Interviewer: The target is cilia- and flagella-associated protein 36 from Sinocyclocheilus, or possibly one domain of it: MADDSEWVLESIAGYLSSPDWLIPLADFTENKCSVFDDEDENKLTYTDIHQQYKQLVERLLQNHMQEVGISEQQFLHACSSFSKTKTLQAVFQPVVATDDFQMFRSLMVQKNMELQLQALHVIKERNGGLPECLTDGVDVVSELEQREMKILQEVLK

The starting design is a 65-residue minibinder: SEEDEAELRMLQGMLDMYQERLKEIMRQIEETDSEETKEDLMDAAFVTELKIPAIRIYMKKIRNQ

Folding the sequences together gives this model.
Amino acid sequence: MADDSEWVLESIAGYLSSPDWLIPLADFTENKCSVFDDEDENKLTYTDIHQQYKQLVERLLQNHMQEVGISEQQFLHACSSFSKTKTLQAVFQPVVATDDFQMFRSLMVQKNMELQLQALHVIKERNGGLPECLTDGVDVVSELEQREMKILQEVLK
Amino acid sequence: SEEDEAELRMLQGMLDMYQERLKEIMRQIEETDSEETKEDLMDAAFVTELKIPAIRIYMKKIRNQ
């Protein structure tokens, strides 16, 4: 009999790299990231959104496992045989984030900043510059880019 | 059912054990000077941390039966 742990992890890793997983996750983060900022305080809504993320991830994984015939016991057992490769760890990081609030918060803050920068770049391109009402005399794009760099430095430490 | 509740208690015990193991690994990471040992401990932490959502998914399956 083939090693159940290896095929189980390979199936789930393939799913976590597929559009069936990636699209719903992207939809969730894009729709929920706006309330997350880079302040140090944790807002009460962050916990509720983290619980919703956890439920989404669990539902997606259970659906895949049911479709391919992986039991929850098999998945748990396979985690003991998990490979140490950095590529595989990166693929499973969104699953780990369901029980790591700081990791989840950092991902949401980064996504929020990315969306804000995208919106400002689109407005800047269409108007040949940012409207005064959006800047109020401040270089908003540079300020957001500085905040993004600060967040990336904290994540990479 | 009684069987489901016993299984949930067993899984909760496993969850508690892995959470304590993770805390111990994190303490060892702070204490080591060796980058090689630290990297090994971080890999062990990742593996231990991944088991927690796997246990939670298993518990959710039992509750939804």

How does it sit?

Designer: Every structure and binding verdict here is computed, not measured. The binder lies on the target by its second helix. Its Phe46 and Leu50 cover a hydrophobic patch around target Phe82, Phe92 and Val96, and its Ala54 faces target Phe75 and Leu76. Binder Asp43, Arg56 and Lys60 form salt bridges to target Lys86, Asp99 and Glu58, respectively.

Interviewer: With Met10→Arg and Lys61→Arg in the binder, is predicted binding more or less avid?

Designer: Apparently neither, so the starting design stays. Position 10, on the first helix, has no stable contact either way. Arg61 adds a salt bridge to target Glu72, which lysine only leaned against, but the pair brings no net gain.

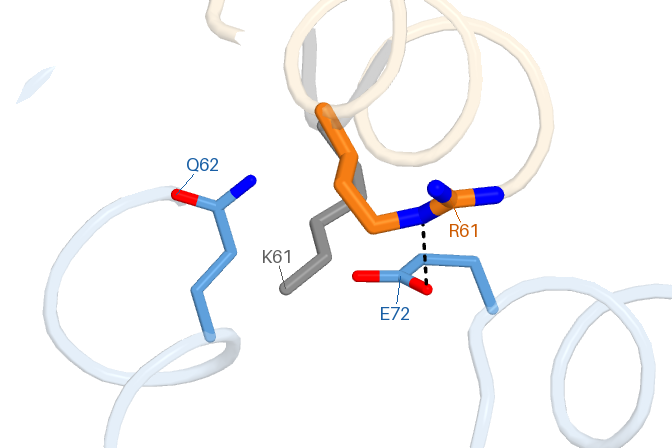
Lys61→Arg near target Gln62 and Glu72, with the old side chain gray, the new one orange and target residues blue. Only one of the repeated predictions is pictured each time, with dashes for its possible hydrogen bonds; some don't hold up in repeat predictions, and the text doesn't count them.

Interviewer: Suppose I claim that Lys51→Met, Ala54→Leu and Lys61→Arg make a better binder.

Designer: The prediction disagrees: it binds worse. The substitutions remove a hydrogen bond to target Ser80 and add bulk against target Phe75 and Leu76. The variant cannot be placed reliably, so the cause is uncertain.

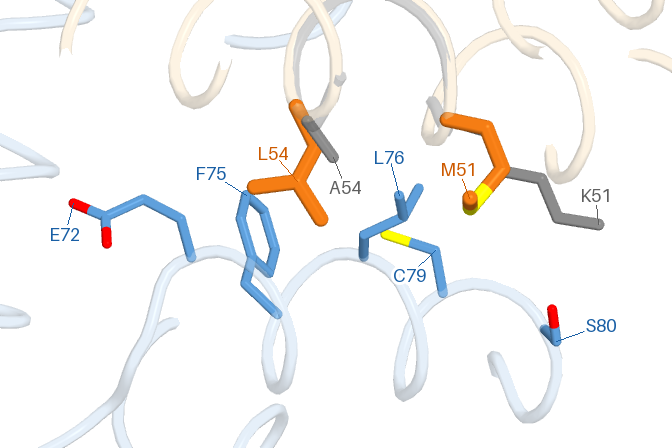
Ala54→Leu and Lys51→Met overlaid on the earlier pose, near target Phe75, Leu76, Cys79 and Ser80.

Interviewer: Are Ala54→Leu and Lys61→Arg favourable by themselves?

Designer: No, they are predicted to be strongly unfavourable, with no dependable pose. Since Arg61 was tolerated before, I suspect leucine fits poorly where alanine sat, at least in this design.

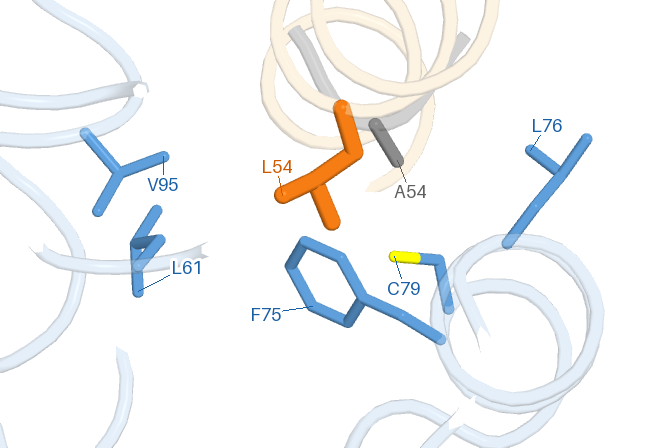
Ala54→Leu overlaid on the earlier pose, near target Phe75, Leu76, Cys79 and Val95.

Interviewer: Do Phe46→Pro and Glu49→Met make it stickier?

Designer: No, far less sticky in the model, and its position is unresolved. Methionine removes a charge near target Asp100, but proline removes the ring against target Phe82 and Phe92 and may disrupt the helix.

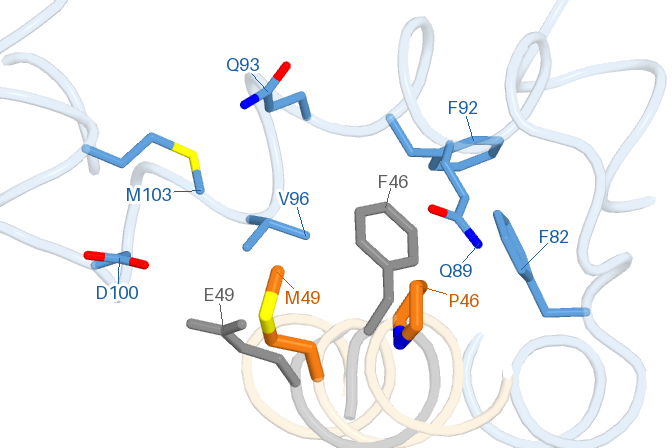
Phe46→Pro and Glu49→Met overlaid on the earlier pose, near target Phe82, Phe92, Val96 and Asp100.

Interviewer: After Asp43→Glu and Ala54→Leu, does it bind more or less avidly?

Designer: Less avidly, the prediction suggests, without a clear placement. Glutamate keeps the charge, but its extra length could upset the contacts with target Lys86 and Gln89. Leu54 is also a suspect.

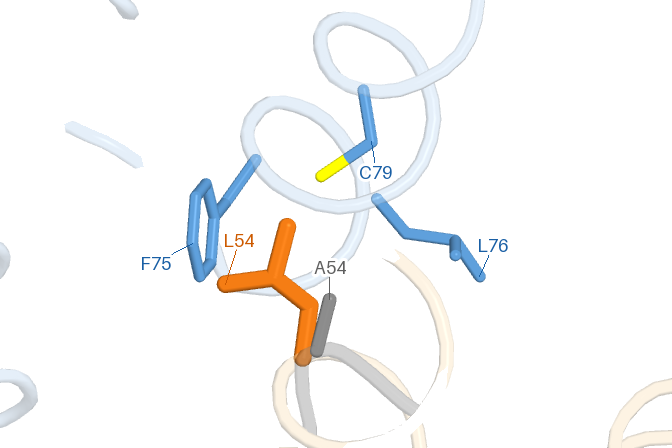
Ala54→Leu overlaid on the earlier pose, near target Phe75, Leu76 and Cys79.

Interviewer: Val47→Leu with Ala54→Gly is an improvement. Agree or disagree?

Designer: Disagree; predicted binding is far worse, and the pose is uncertain. Leucine may crowd target Phe82, where valine rested, while glycine gives up alanine's packing and tends to loosen helices.

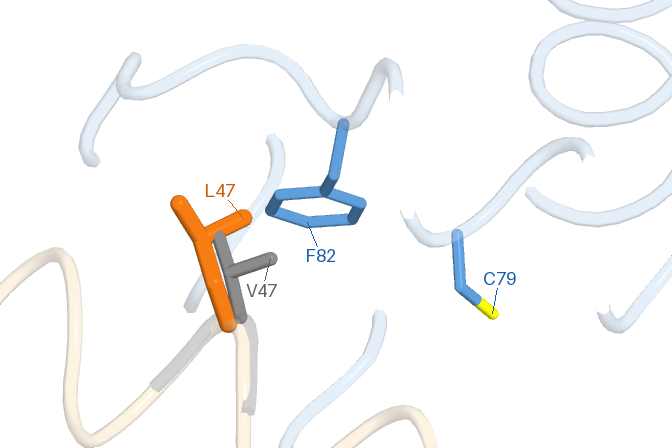
Val47→Leu overlaid on the earlier pose, near target Cys79 and Phe82.

Interviewer: Is Pro53→Ala with Lys61→Arg a favourable change?

Designer: Yes, predicted to be strongly favourable, making this the best design so far. Arg61 bridges to target Glu72 again. Proline rested on target Val95, whereas alanine only grazes Val95 and Thr98, so closer packing there is no explanation. Because the earlier Arg61 variants gained nothing, I infer that removing a mid-helix proline steadies the binding helix.

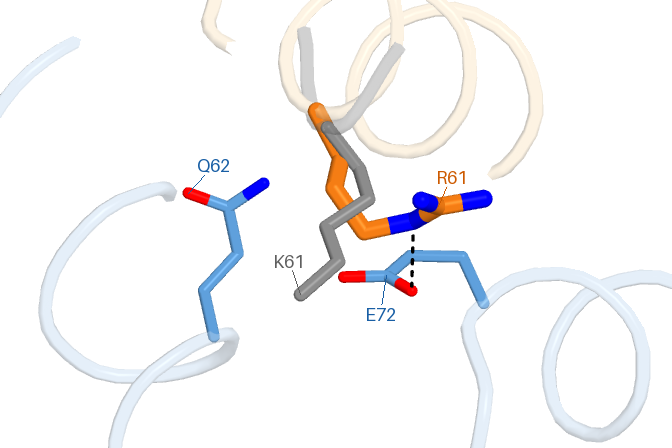
Lys61→Arg near target Gln62 and Glu72.

Interviewer: Building on that, do Ile52→Phe and Ala54→Leu make it stickier?

Designer: No, far less sticky by prediction, with no trustworthy pose. Ile52 lay against target Asp99, an unpromising partner for a large ring, and Leu54 may still be hard to accommodate.

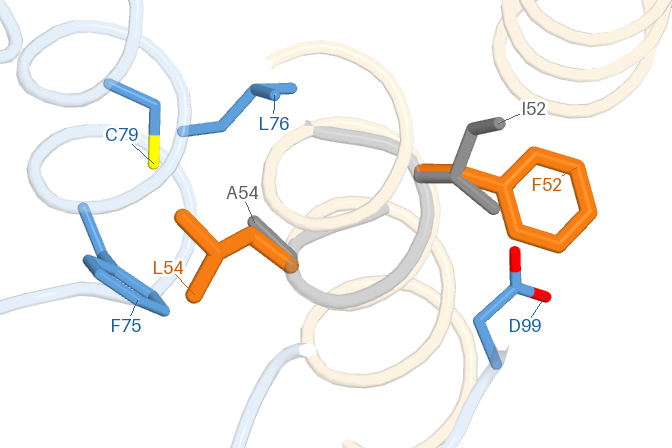
Ala54→Leu and Ile52→Phe overlaid on the earlier pose, near target Phe75, Leu76, Cys79 and Asp99.

Interviewer: What do Asp43→Val, Glu49→Phe and Leu50→Phe do to binding?

Designer: It is predicted to become much weaker, and no placement is convincing. Valine cannot bridge to target Lys86, and a ring may overfill Leu50's seat among target Cys79, Phe92 and Val95. Losing Glu49's repulsive charge evidently does not compensate.

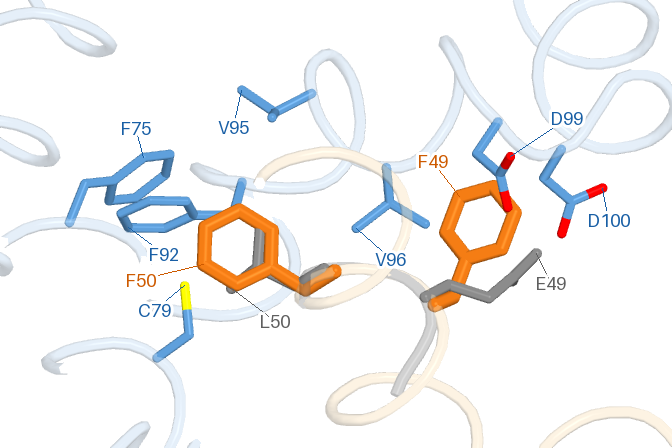
Leu50→Phe and Glu49→Phe overlaid on the earlier pose, near target Cys79, Phe92, Val95 and Asp100.

Interviewer: Say Lys51→Met with Tyr58→Phe beats the best design so far. Do you agree?

Designer: Yes, it is predicted to bind better, and both are carried forward. Met51 keeps lysine's contacts with target Cys79 and Ser80 and adds Leu76. Tyr58 lay on target Glu72 and Gln73, while Phe58 trades Gln73 for Met65, Phe75 and Leu76. Both plausibly suit this greasy surface by shedding a polar tip, though their shares cannot be separated.

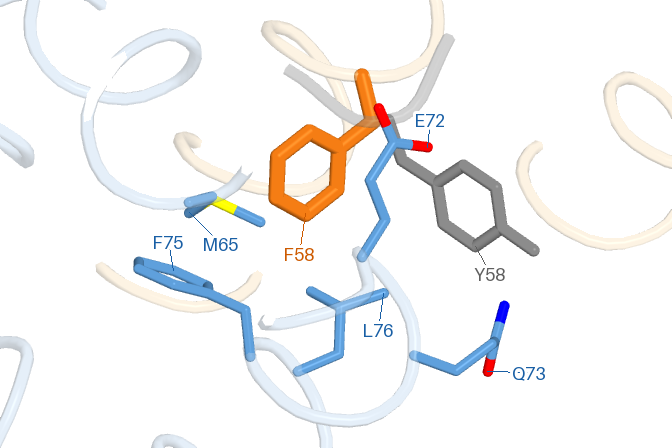
Tyr58→Phe near target Met65, Glu72, Gln73, Phe75 and Leu76.

Interviewer: Are Glu7→Lys, Phe46→Leu and Ile57→Glu favourable?

Designer: No, very unfavourable in the model, leaving the pose in doubt. Lys7 should relieve repulsion from target Glu72, but Leu46 offers the hydrophobic patch less surface, and Glu57 puts an acid where isoleucine touched target Glu58.

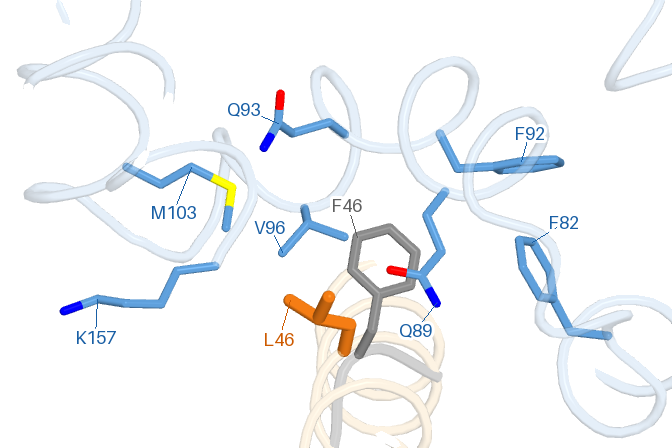
Phe46→Leu overlaid on the earlier pose, near target Phe82, Gln89, Phe92 and Val96.

Interviewer: Is it stickier with Met51→Ile, Ala54→Val and Phe58→Arg?

Designer: No, it is expected to be far less sticky, and the modelled arrangement is unreliable. Isoleucine and valine branch close to the backbone, which suits helices less well, and arginine brings charge to the largely nonpolar site Phe58 occupied. Any of these could contribute.

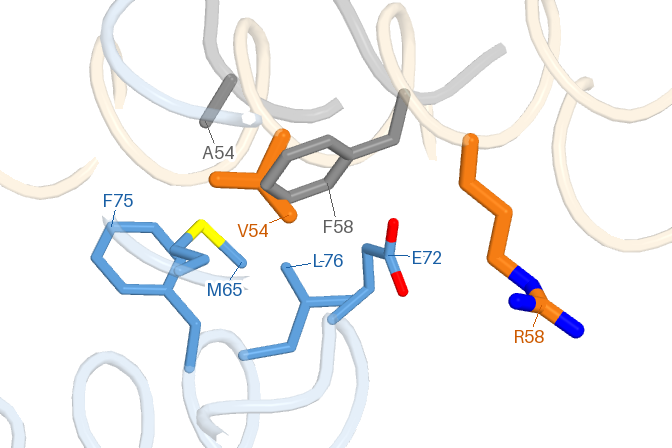
Phe58→Arg and Ala54→Val near target Met65, Glu72, Phe75 and Leu76.

Interviewer: After Phe46→Asp, Leu50→Gln and Phe58→Lys, is binding more or less avid?

Designer: Far less avid, by prediction, with no settled pose. These positions covered target Phe82, Phe92 and Phe75, and polar replacements would probably pay to shed water with little in return.

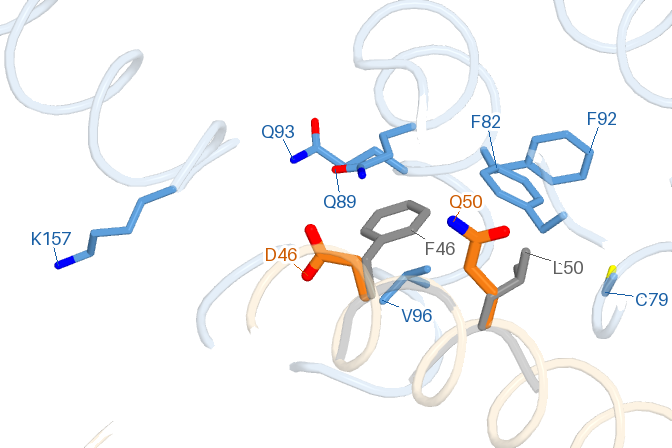
Leu50→Gln and Phe46→Asp overlaid on the earlier pose, near target Cys79, Phe82, Phe92 and Val96.

Interviewer: My next claim is that Leu50→Ile with Arg56→Glu binds better.

Designer: The model disagrees, rating it far worse and failing to place it firmly. Glu56 would turn the salt bridge with target Asp99 into repulsion, and isoleucine's shape may fit the hydrophobic patch less well than leucine's.

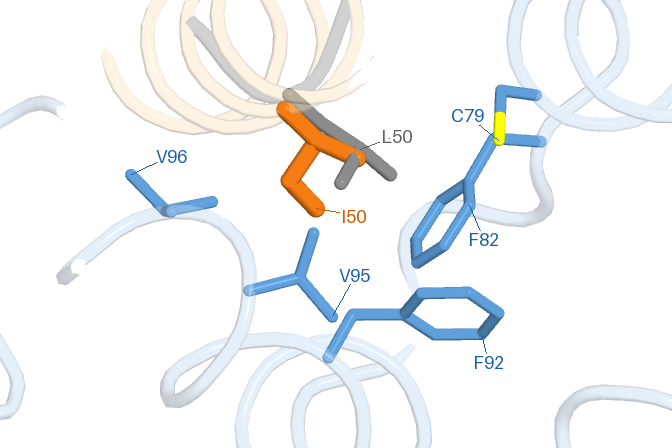
Leu50→Ile overlaid on the earlier pose, near target Cys79, Phe82, Phe92, Val95 and Val96.

Interviewer: Would Glu49→Leu with Arg56→His be favourable?

Designer: No, the prediction is strongly unfavourable and the pose unclear. Leucine removes the like charge near target Asp100, but histidine, shorter and mostly neutral, is unlikely to preserve arginine's bridge to target Asp99.

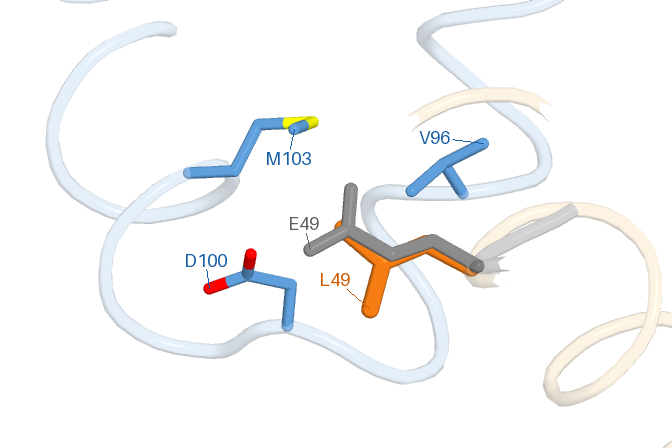
Glu49→Leu overlaid on the earlier pose, near target Val96, Asp100 and Met103.

Interviewer: Do Tyr18→Ala and Phe58→Ile make it stickier?

Designer: No, less sticky as modelled. Tyr18 only brushed target Ser80, and alanine makes no lasting contact. Ile58 still meets target Glu72, Phe75 and Leu76 but misses Met65, and binder Ile55 loses target Leu76. The ring's reach may matter, although Ala18 could also affect the fold.

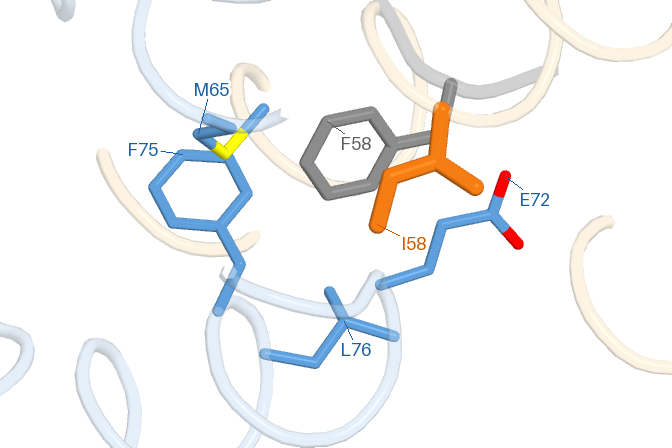
Phe58→Ile near target Met65, Glu72, Phe75 and Leu76.

Interviewer: With Glu49→Lys, Ala54→Leu and Lys60→Arg, does it bind more or less avidly?

Designer: More avidly, the prediction says, so all three are kept. Lys49 replaces an acid near target Asp100, though it makes only glancing contact. Arg60 retains the bridge to target Glu58, while coming near the like charge of target Lys54. Binder Leu54 extends from target Phe75, which alanine touched, to Leu76, Cys79 and Val95.

Every earlier Leu54 variant lost, but each still had Tyr58, Glu49 and Lys60. Leucine's fit may depend on these other positions, though the contacts do not show why, and no single substitution can take the credit.

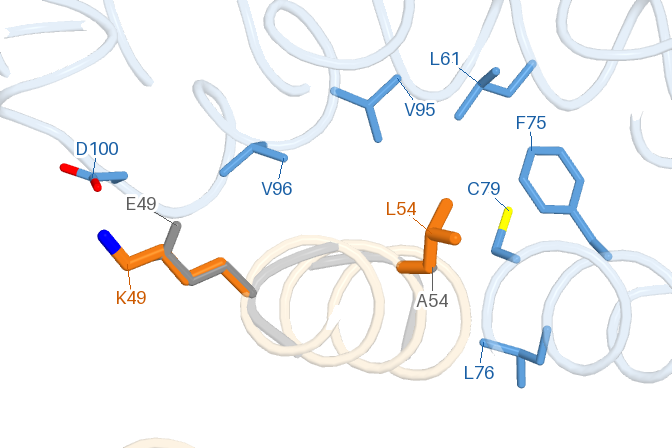
Ala54→Leu and Glu49→Lys near target Phe75, Leu76, Cys79, Val95 and Asp100.

Interviewer: Which design is best overall?

Designer: That one, with a confidently modelled interface and far better predicted binding than the start. It carries Glu49→Lys, Lys51→Met, Pro53→Ala, Ala54→Leu, Tyr58→Phe, Lys60→Arg and Lys61→Arg.

The final sequence is: SEEDEAELRMLQGMLDMYQERLKEIMRQIEETDSEETKEDLMDAAFVTKLMIALIRIFMRRIRNQ

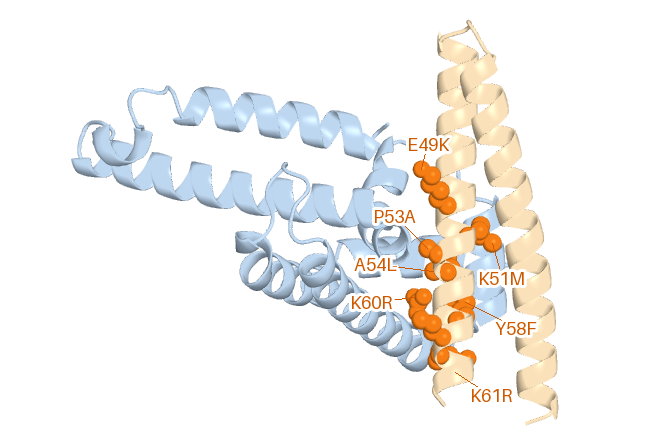
The whole final complex, with the target pale blue, the binder pale orange and side chains that differ from the start as orange spheres.

Interviewer: What does this target want from a binder?

Designer: The predictions favor a proline-free binding helix with a hydrophobic face. Binder Phe46 and Leu50 cover target Phe82, Phe92 and Val96, while binder Met51, Leu54 and Phe58 cover the surface around target Leu76. That means rings at 46 and 58, aliphatic side chains at 50 and 51, and leucine at 54 only in suitable company.

Around that face they favor complementary charges: binder Asp43 for target Lys86, and binder arginines at 56, 60 and 61 for target Asp99, Glu58 and Glu72. They argue against polar residues at 46, 50 and 58, losing Arg56, and acids facing the target's acids. Because the substitutions came in groups, these preferences remain inferences.